Q: The target is a class I SAM-dependent methyltransferase from Gammaproteobacteria, and the binder is a 64-residue minibinder.

Target sequence: MTTPHQALARIIDTCQPATLVVCGEIAGEVGNHWCQHHSESAMTTLDTSTPNDAFPLPETQDLALVTNTLEHLSHDEGQVLLGQLRNYGTHQIAVVVTDCPGWSFTDFIGLGFRRQAELGDENNPLTLYTYNIDSYNHKRAWNNPDNWANPEMWGKAWW

Starting design: SDRMERRERSYFEFMRDAFPEFLHEVMQERYDELRASGQTREARRYKRIVERLAREYGLDISLN

Structure prediction before any mutation:
């Protein structure tokens, strides 16, 4: 069973962020260790009780890691937080959340997230939701039949 | 290649320092994913790099 630490460490390593924003203890722990090993990376830490107070951020973010935060916000505050992260051009957002009445699968799907994995263990189950701006933009190209109907044509069209 | 090995070394060292209790499992999961996706050459290269790094740090890690 994959822990939130393992999942977020894999995400941050894959992303190689120059700028990241973290909210929550586990997200902050992963981000702190990352920055200790990557002095070129700049990290901003949001307060889990009032994360929206930090906006506007000074620059766009390559990665956002959010743990143990949405469970403690009203639904409206959570929507504002995730919307602000998207508005600041964050290329990748990873949210780890326990089952809570304020946030459902449908809520995340409606914001352009996908359910990526179940994390933790039987006593502390968690769900990982991810948003990736490149994958979202690829929906239009992906839905174009000319791009994937004939692989030979793809080579000529893409070259 | 030096660039690719440097990136794998960076991640290995990050995980070793940050989450040493998960190091072996994380490296194994990556190896398993490469094999499952049919990237056999890349999987063998990854295995050699990780096992060399483990020896450098005095760790008993073997990917299977």
């Amino acid at each position: 069973m994959t822990t939130p630490h393992q999942a977020l460490a894999r995400i941050i390593d894959t992303c190689q962020p120059a700028t990241l924003v973290v909210c929550g203890e586990i997200a902050g722990e992963v981000g702190n260790h990352w920055c200790q090993h990557h002095s070129e990376s700049a990290m901003t830490t949001l307060d889990t009780s009032t994360p929206n107070d930090a906006f506007p951020l000074p620059e766009t973010q390559d990665l956002a890691l959010v743990t143990n935060t949405l469970e403690h916000l009203s639904h409206d505050e959570g929507q504002v937080l995730l919307g602000q992260l998207r508005n600041y051009g964050t290329h990748q957002i990873a949210v780890v959340v326990t089952d809570c009445p304020g946030w459902s699968f449908t809520d995340f799907i409606g914001l352009g997230f996908r359910r990526q994995a179940e994390l933790g263990d039987e006593n502390n189950p968690l769900t990982l939701y991810t948003y990736n701006i490149d994958s979202y933009n690829h929906k239009r190209a992906w839905n174009n039949p000319d791009n994937w109907a004939n692989p030979e044509m793809w080579g000529k069209a893409w070259w | 290649s030096d660039r690719m090995e440097r990136r794998e070394r960076s991640y290995f060292e990050f995980m070793r320092d940050a989450f040493p209790e998960f190091l072996h499992e994380v490296m194994q999961e990556r190896y398993d994913e490469l094999r499952a996706s049919g990237q056999t050459r890349e999987a063998r290269r990854y295995k050699r790099i990780v096992e060399r790094l483990a020896r450098e740090y005095g760790l008993d890690i073997s990917l299977n």

How does this design sit on the target?

A: Structures and outcomes here are computed rather than measured, with each effect drawn from comparing how predicted interfaces score. On the binder's first helix, Phe14 lies against target Ala9, Ile12, His33, Trp34 and His37, while its neighbours reach target Asp13, His33, His37 and His38. Binder Phe19, in the following loop, meets target His5, Ala9 and Val30. On the second helix, binder Phe22 and Val26 rest on target Gln6, and binder Glu33 forms a salt bridge with target Arg10.

Q: Binder Tyr11, on the first helix, leans on target Asp13. What does Tyr11→Phe do?

A: Predicted affinity rises sharply, making this the best design so far. Phe11 touches target Arg10 as well as Asp13. Binder Arg7 also gains contact with target Gln16, and binder Val26 with target Arg10. Without its hydroxyl, the ring probably settles more easily against the carbon portions of the target's charged side chains.

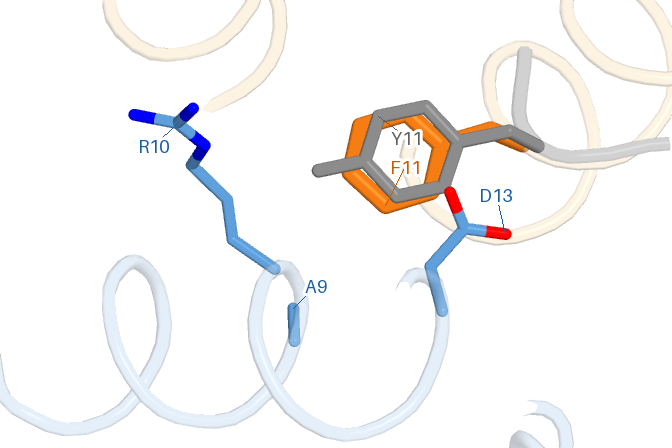
Tyr11→Phe, with the old side chain in gray, the new one in orange, and target Ala9, Arg10 and Asp13 in blue. Throughout, dashed lines are the polar contacts of just the one model drawn; the text counts only contacts that most of the models share.

Q: In the binder's loop, Phe19 now contacts target His5, Ala9, Glu29 and Val30. How does Phe19→Trp fare?

A: It ranks far worse, so Phe19 stays. The prediction cannot place this variant with confidence, perhaps because the double ring is too bulky for the space between the target's helices.

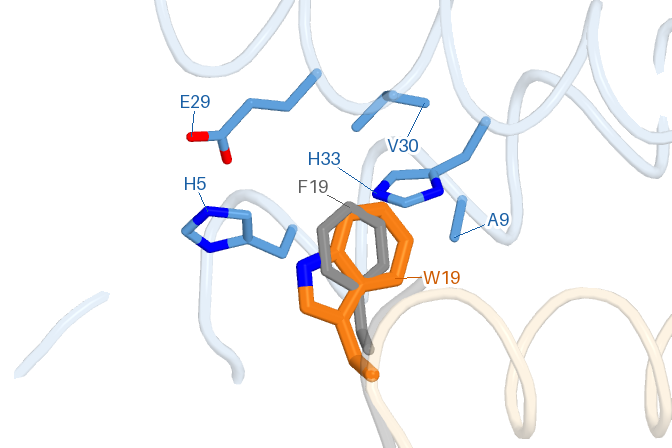
Phe19→Trp among target His5, Ala9, Glu29, Val30 and His33.

Q: Binder Asp17, on the first helix, rests on target His37 and hydrogen-bonds to it. What about Asp17→Thr?

A: The predicted effect is negative, and Asp17 is kept. Threonine still touches target His37, without the hydrogen bond, and binder Arg7 loses target Gln16. The missing bond need not be the cause, since a side chain branched beside the backbone may simply sit awkwardly in this helix.

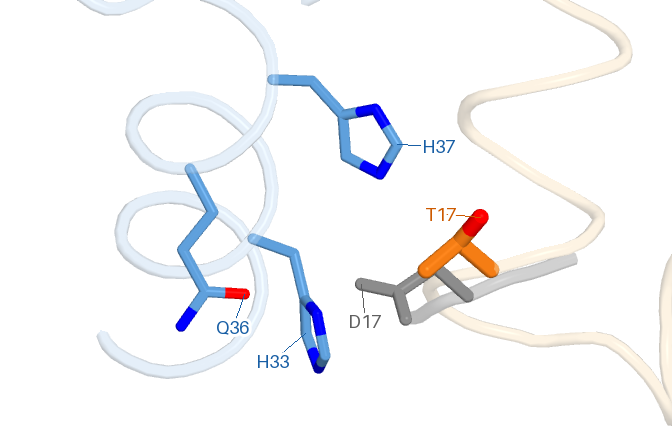
Asp17→Thr beside target His33, Gln36 and His37.

Q: Ser62 lies in a binder loop with no lasting target contact. What happens with Ser62→Arg?

A: The ranking hardly moves, and the substitution is not retained. Arginine finds no steady partner either, which likely explains the result. Elsewhere, binder Arg7 loses target Gln16, and binder Val26 and Glu29 lose target Arg10, at no evident cost.

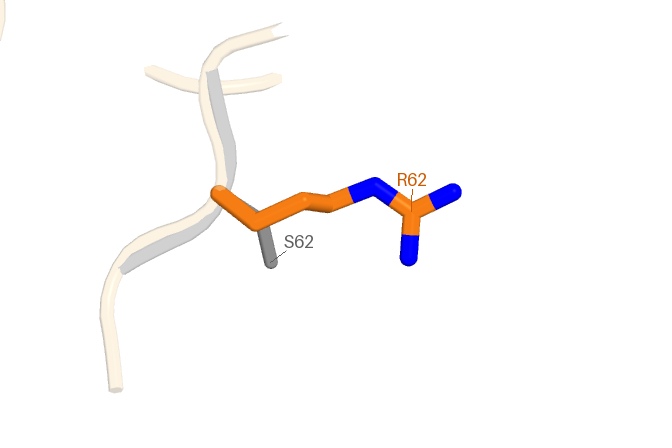
Ser62→Arg, with the old binder laid onto the new pose and no target residue near enough to draw.

Q: Binder Phe19 sits against target His5, Ala9, Glu29 and Val30. How does Phe19→His compare?

A: It is far inferior by the score and is set aside. No reliable binding arrangement emerges. Histidine is aromatic but smaller and more polar, so it probably covers the nonpolar surface around target Val30 poorly.

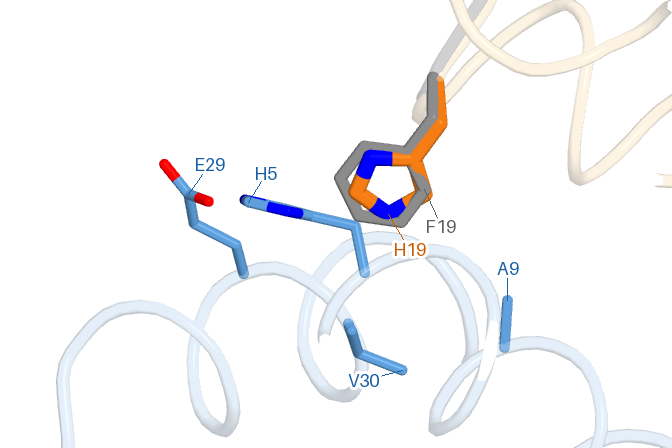
Phe19→His, laid onto the earlier design's pose, with target His5, Ala9, Glu29 and Val30.

Q: On the binder's second helix, Phe22 covers target Thr3, His5 and Gln6. What follows from Phe22→Asp?

A: This step is predicted to weaken binding, so Phe22 remains. Aspartate hydrogen-bonds to target Gln6 but gives up Thr3 and His5, and binder Phe19 loses target Glu29. The new bond apparently cannot replace the coverage of a nonpolar side chain.

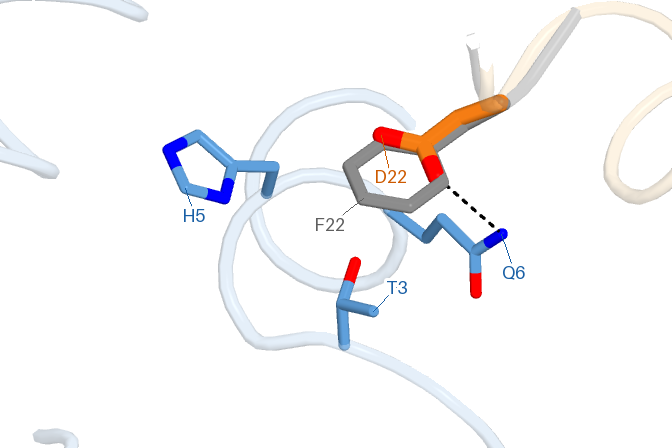
Phe22→Asp near target Thr3, His5 and Gln6, with the old binder laid onto the new pose.

Q: Binder Glu25, on the same helix, only grazes target Gln6. What does Glu25→Gly do?

A: It ranks far better and becomes the best design so far. Glycine also just brushes target Gln6, but contacts shift elsewhere. Binder Glu8 gains a salt bridge to target Arg10, binder Phe19 reaches target His33, and binder Glu29 meets target Thr2. Meanwhile, binder Val26, Glu29 and Glu33 let go of target Arg10. Removing the glutamate's bulk or charge may let the binder settle differently, though the local contacts do not explain so large a gain.

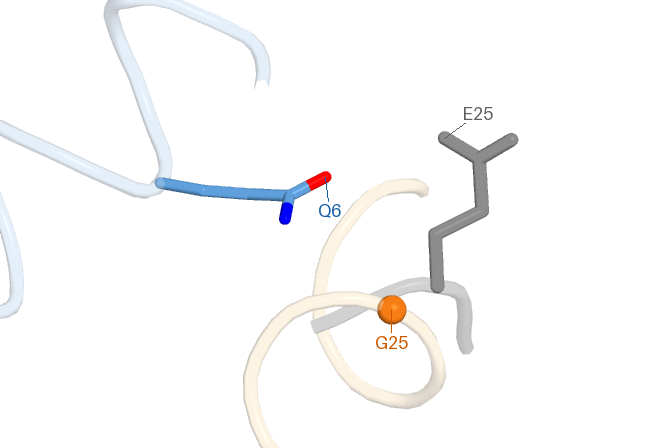
Glu25→Gly next to target Gln6.

Q: Binder Phe11 now lies across target Ala9, Arg10 and Asp13. What about Phe11→Val?

A: Predicted affinity falls steeply, and Phe11 stays. The binder's placement becomes uncertain. Valine is hydrophobic, but probably too short to span the stretch of target helix that the flat ring covers.

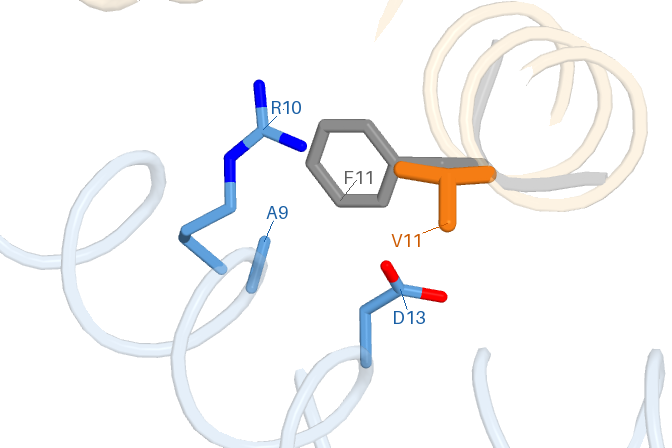
Phe11→Val, laid onto the earlier design's pose, with target Ala9, Arg10 and Asp13.

Q: Binder Phe19 currently touches target His5, Glu29, Val30 and His33. How does Phe19→Tyr turn out?

A: The predicted effect is strongly negative, so the substitution is dropped. Tyrosine keeps target His5, Val30 and His33 and hydrogen-bonds to the Val30 backbone, but loses target Glu29. Binder Met15 gains target Ala9, while the bridge from binder Glu8 to target Arg10 disappears. Fitting a hydroxyl into this snug site may cost more than its bond returns.

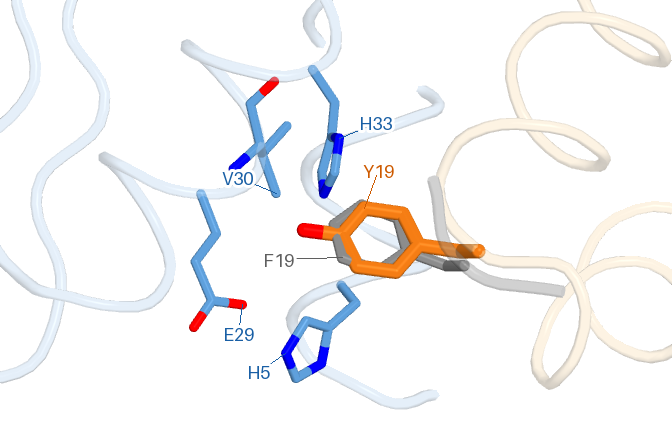
Phe19→Tyr among target His5, Glu29, Val30 and His33.

Q: And Phe19→Gln, starting from those same contacts?

A: That step ranks far worse, leaving Phe19 in place. It yields no dependable model of the complex. A flexible, polar amide presumably cannot stand in for a rigid, nonpolar ring.

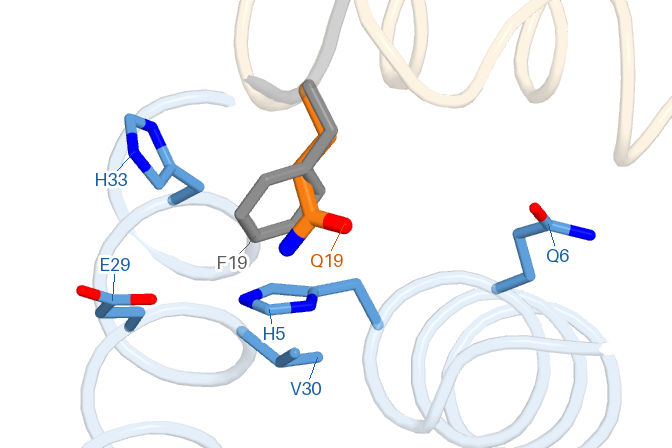
Phe19→Gln, laid onto the earlier design's pose, with target His5, Gln6, Glu29, Val30 and His33.

Q: Binder Phe22 still rests on target Thr3, His5 and Gln6. What does Phe22→Glu give?

A: The variant is inferior by the score and is not kept. Glutamate touches target Thr3 and Gln6 and hydrogen-bonds to Thr3, but leaves His5. Around target Arg10, binder Val26 returns, binder Glu29 replaces Glu8 as the salt-bridge partner, and binder Arg30 brings a like charge close. As with aspartate, an acid seems less suited to this patch than a hydrophobic group.

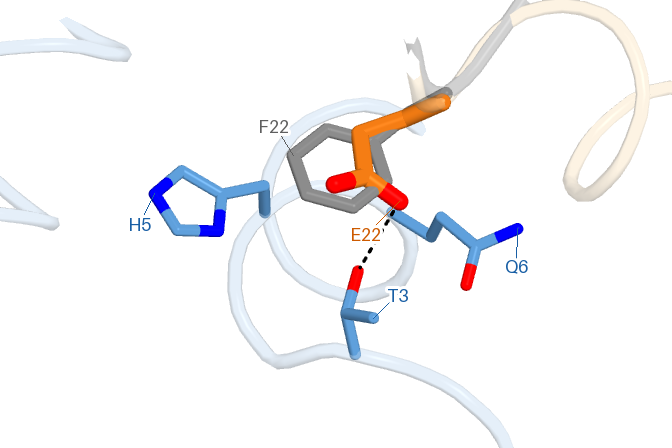
Phe22→Glu beside target Thr3, His5 and Gln6.

Q: Binder Phe14, on the first helix, nestles among target Ala9, Ile12, His33, Trp34 and His37. What happens with Phe14→Asn?

A: It is predicted to weaken binding greatly, so Phe14 is retained. The prediction settles on no trustworthy position for the binder. The ring spans two target helices, and small, polar asparagine likely leaves the largely nonpolar space between them unfilled.

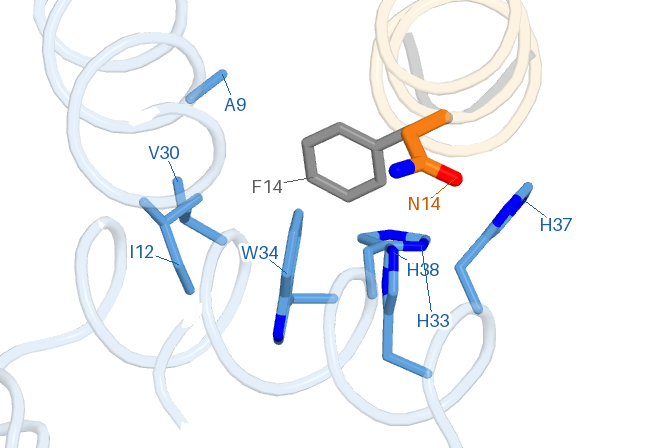
Phe14→Asn, laid onto the earlier design's pose, with target residues including Ala9, Ile12, His33, Trp34 and His37.

Q: Binder Glu8, also on the first helix, forms a salt bridge with target Arg10. How does Glu8→Val fare?

A: Predicted affinity rises, and this is now the best design so far. Valine lies against target Trp159. Target Arg10 regains contact with binder Val26 and a salt bridge with binder Glu29, although the positive binder Arg30 also comes near. The gain may come from adding a hydrophobic contact while another acid takes over the charge pairing.

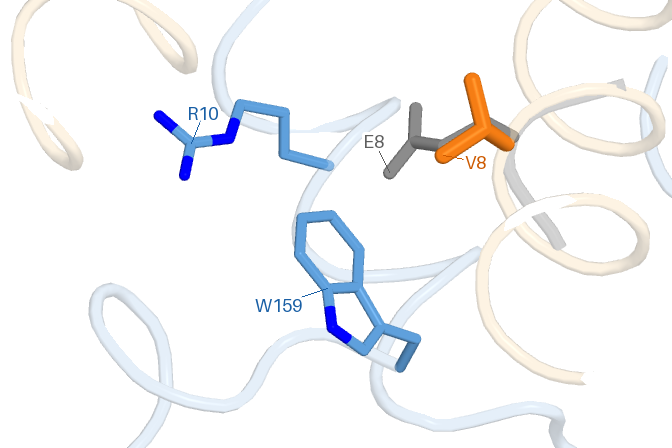
Glu8→Val with target Arg10 and Trp159.

Q: With binder Phe11 still on target Ala9, Arg10 and Asp13, what does Phe11→His do?

A: It ranks far worse and is discarded. The modelled complex is too uncertain to assign contacts. A ring alone seems insufficient here, as the polar histidine and tyrosine both trail phenylalanine.

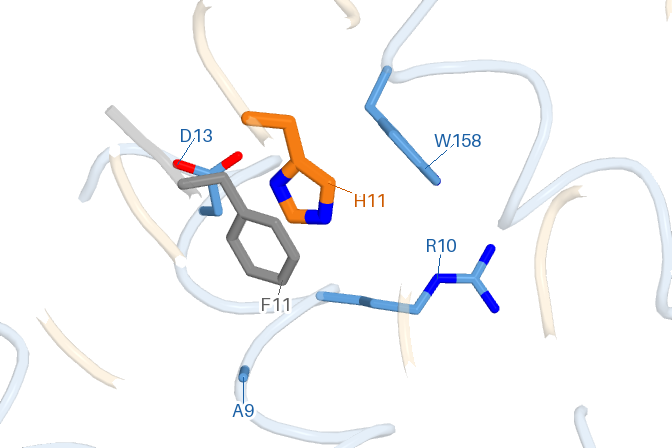
Phe11→His near target Ala9, Arg10, Asp13 and Trp158.

Q: Binder Asp17 keeps its hydrogen bond to target His37. What about Asp17→Pro?

A: Predicted affinity falls sharply, so Asp17 stays. No convincing placement is found. Proline lacks the backbone hydrogen used in helical bonding and may distort the turn between binder Phe14 and Phe19.

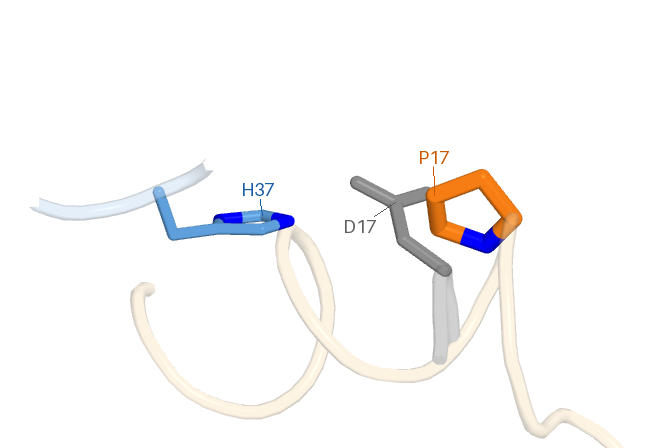
Asp17→Pro, laid onto the earlier design's pose, beside target His37.

Q: Binder Ser10, on the first helix, now makes only glancing contact with target His38. What comes of Ser10→Glu?

A: The predicted effect is about neutral, and Ser10 is kept. Glutamate makes no consistent target contact, suggesting that this position at the rim contributes little.

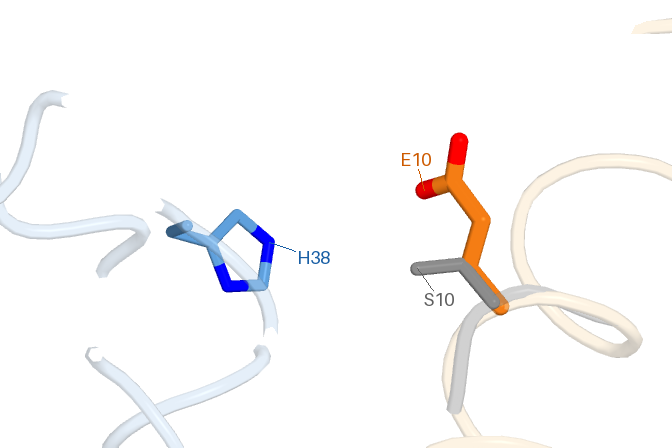
Ser10→Glu near target His38.

Q: How does Phe22→Leu compare, where the binder's ring covers target Thr3, His5 and Gln6?

A: The two rank about equally, so Phe22 carries on. Leucine loses target Thr3 but holds His5 and Gln6. Both acids lose His5 and rank worse, which suggests that hydrophobic coverage matters here more than aromaticity.

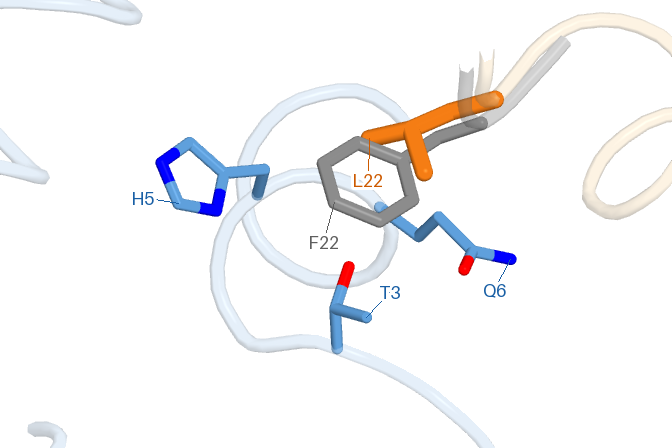
Phe22→Leu beside target Thr3, His5 and Gln6.

Q: And Asp17→Asn, at the binder position that hydrogen-bonds to target His37?

A: Predicted affinity is essentially unchanged, and Asp17 remains. Asparagine only skims target His33 and His37, so neither the charge nor the hydrogen bond appears essential. Threonine and proline more likely suffer from their shapes near the backbone.

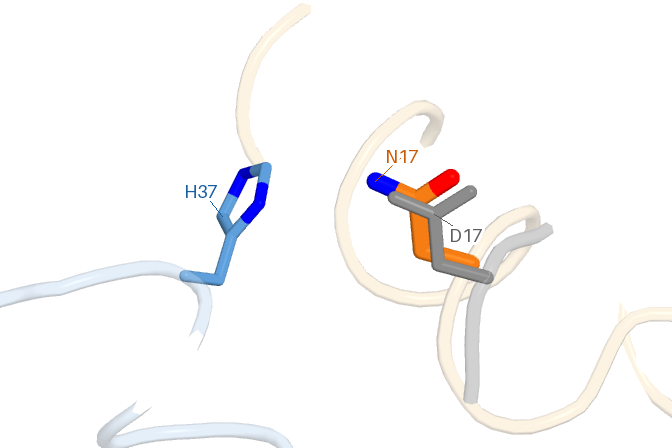
Asp17→Asn next to target His37.

Q: Binder Phe11 contacts target Ala9, Arg10 and Asp13. What does Phe11→Asp do?

A: It is far inferior by the score and is not adopted. The binder cannot be positioned reliably. Aspartate could in principle pair with target Arg10, but it removes the ring's broad surface and may be repelled by target Asp13.

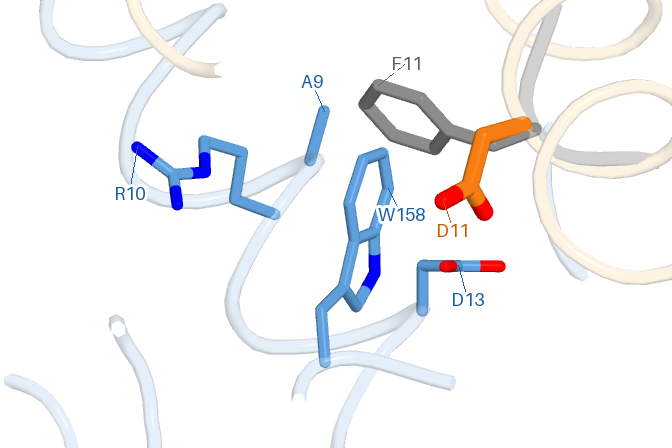
Phe11→Asp, laid onto the earlier design's pose, with target Ala9, Arg10, Asp13 and Trp158.

Q: Which design ranks best overall?

A: The one combining Tyr11→Phe, Glu25→Gly and Glu8→Val. It ranks far better than the start, and its interface is predicted with confidence.

Its sequence: SDRMERRVRSFFEFMRDAFPEFLHGVMQERYDELRASGQTREARRYKRIVERLAREYGLDISLN

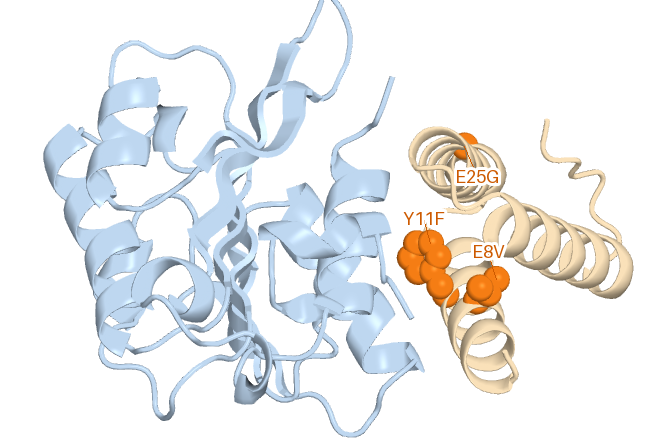
The whole final complex, with the target in pale blue, the binder in pale orange, and side chains that differ from the start as orange spheres.

Q: What does this target want from a binder?

A: The predictions favor phenylalanines at binder positions 11, 14 and 19, laid along two target helices. Phe11 covers target Ala9, Arg10 and Asp13, Phe14 reaches target Ile12 and Trp34, and Phe19 fits by target His5 and Val30. Position 19 looks especially selective, since even other aromatic residues rank far worse.

Around that core, they favor a hydrophobic residue at binder position 22, either phenylalanine or leucine, and valine over glutamate at position 8, against target Trp159. Glycine is preferred to glutamate at binder position 25, for unclear reasons, and position 17 accepts aspartate or asparagine. In the best model, binder Arg7 pairs with target Asp13, and binder Glu29 and Glu33 with target Arg10, though no step isolates those pairs. The substitutions at binder positions 10 and 62 make little difference.

The predictions argue against shrinking the three core rings or making them polar, enlarging the ring at binder position 19, placing acids at 22, and using threonine or proline at 17. On this surface, they favor well-fitted nonpolar contact over an added hydrogen bond.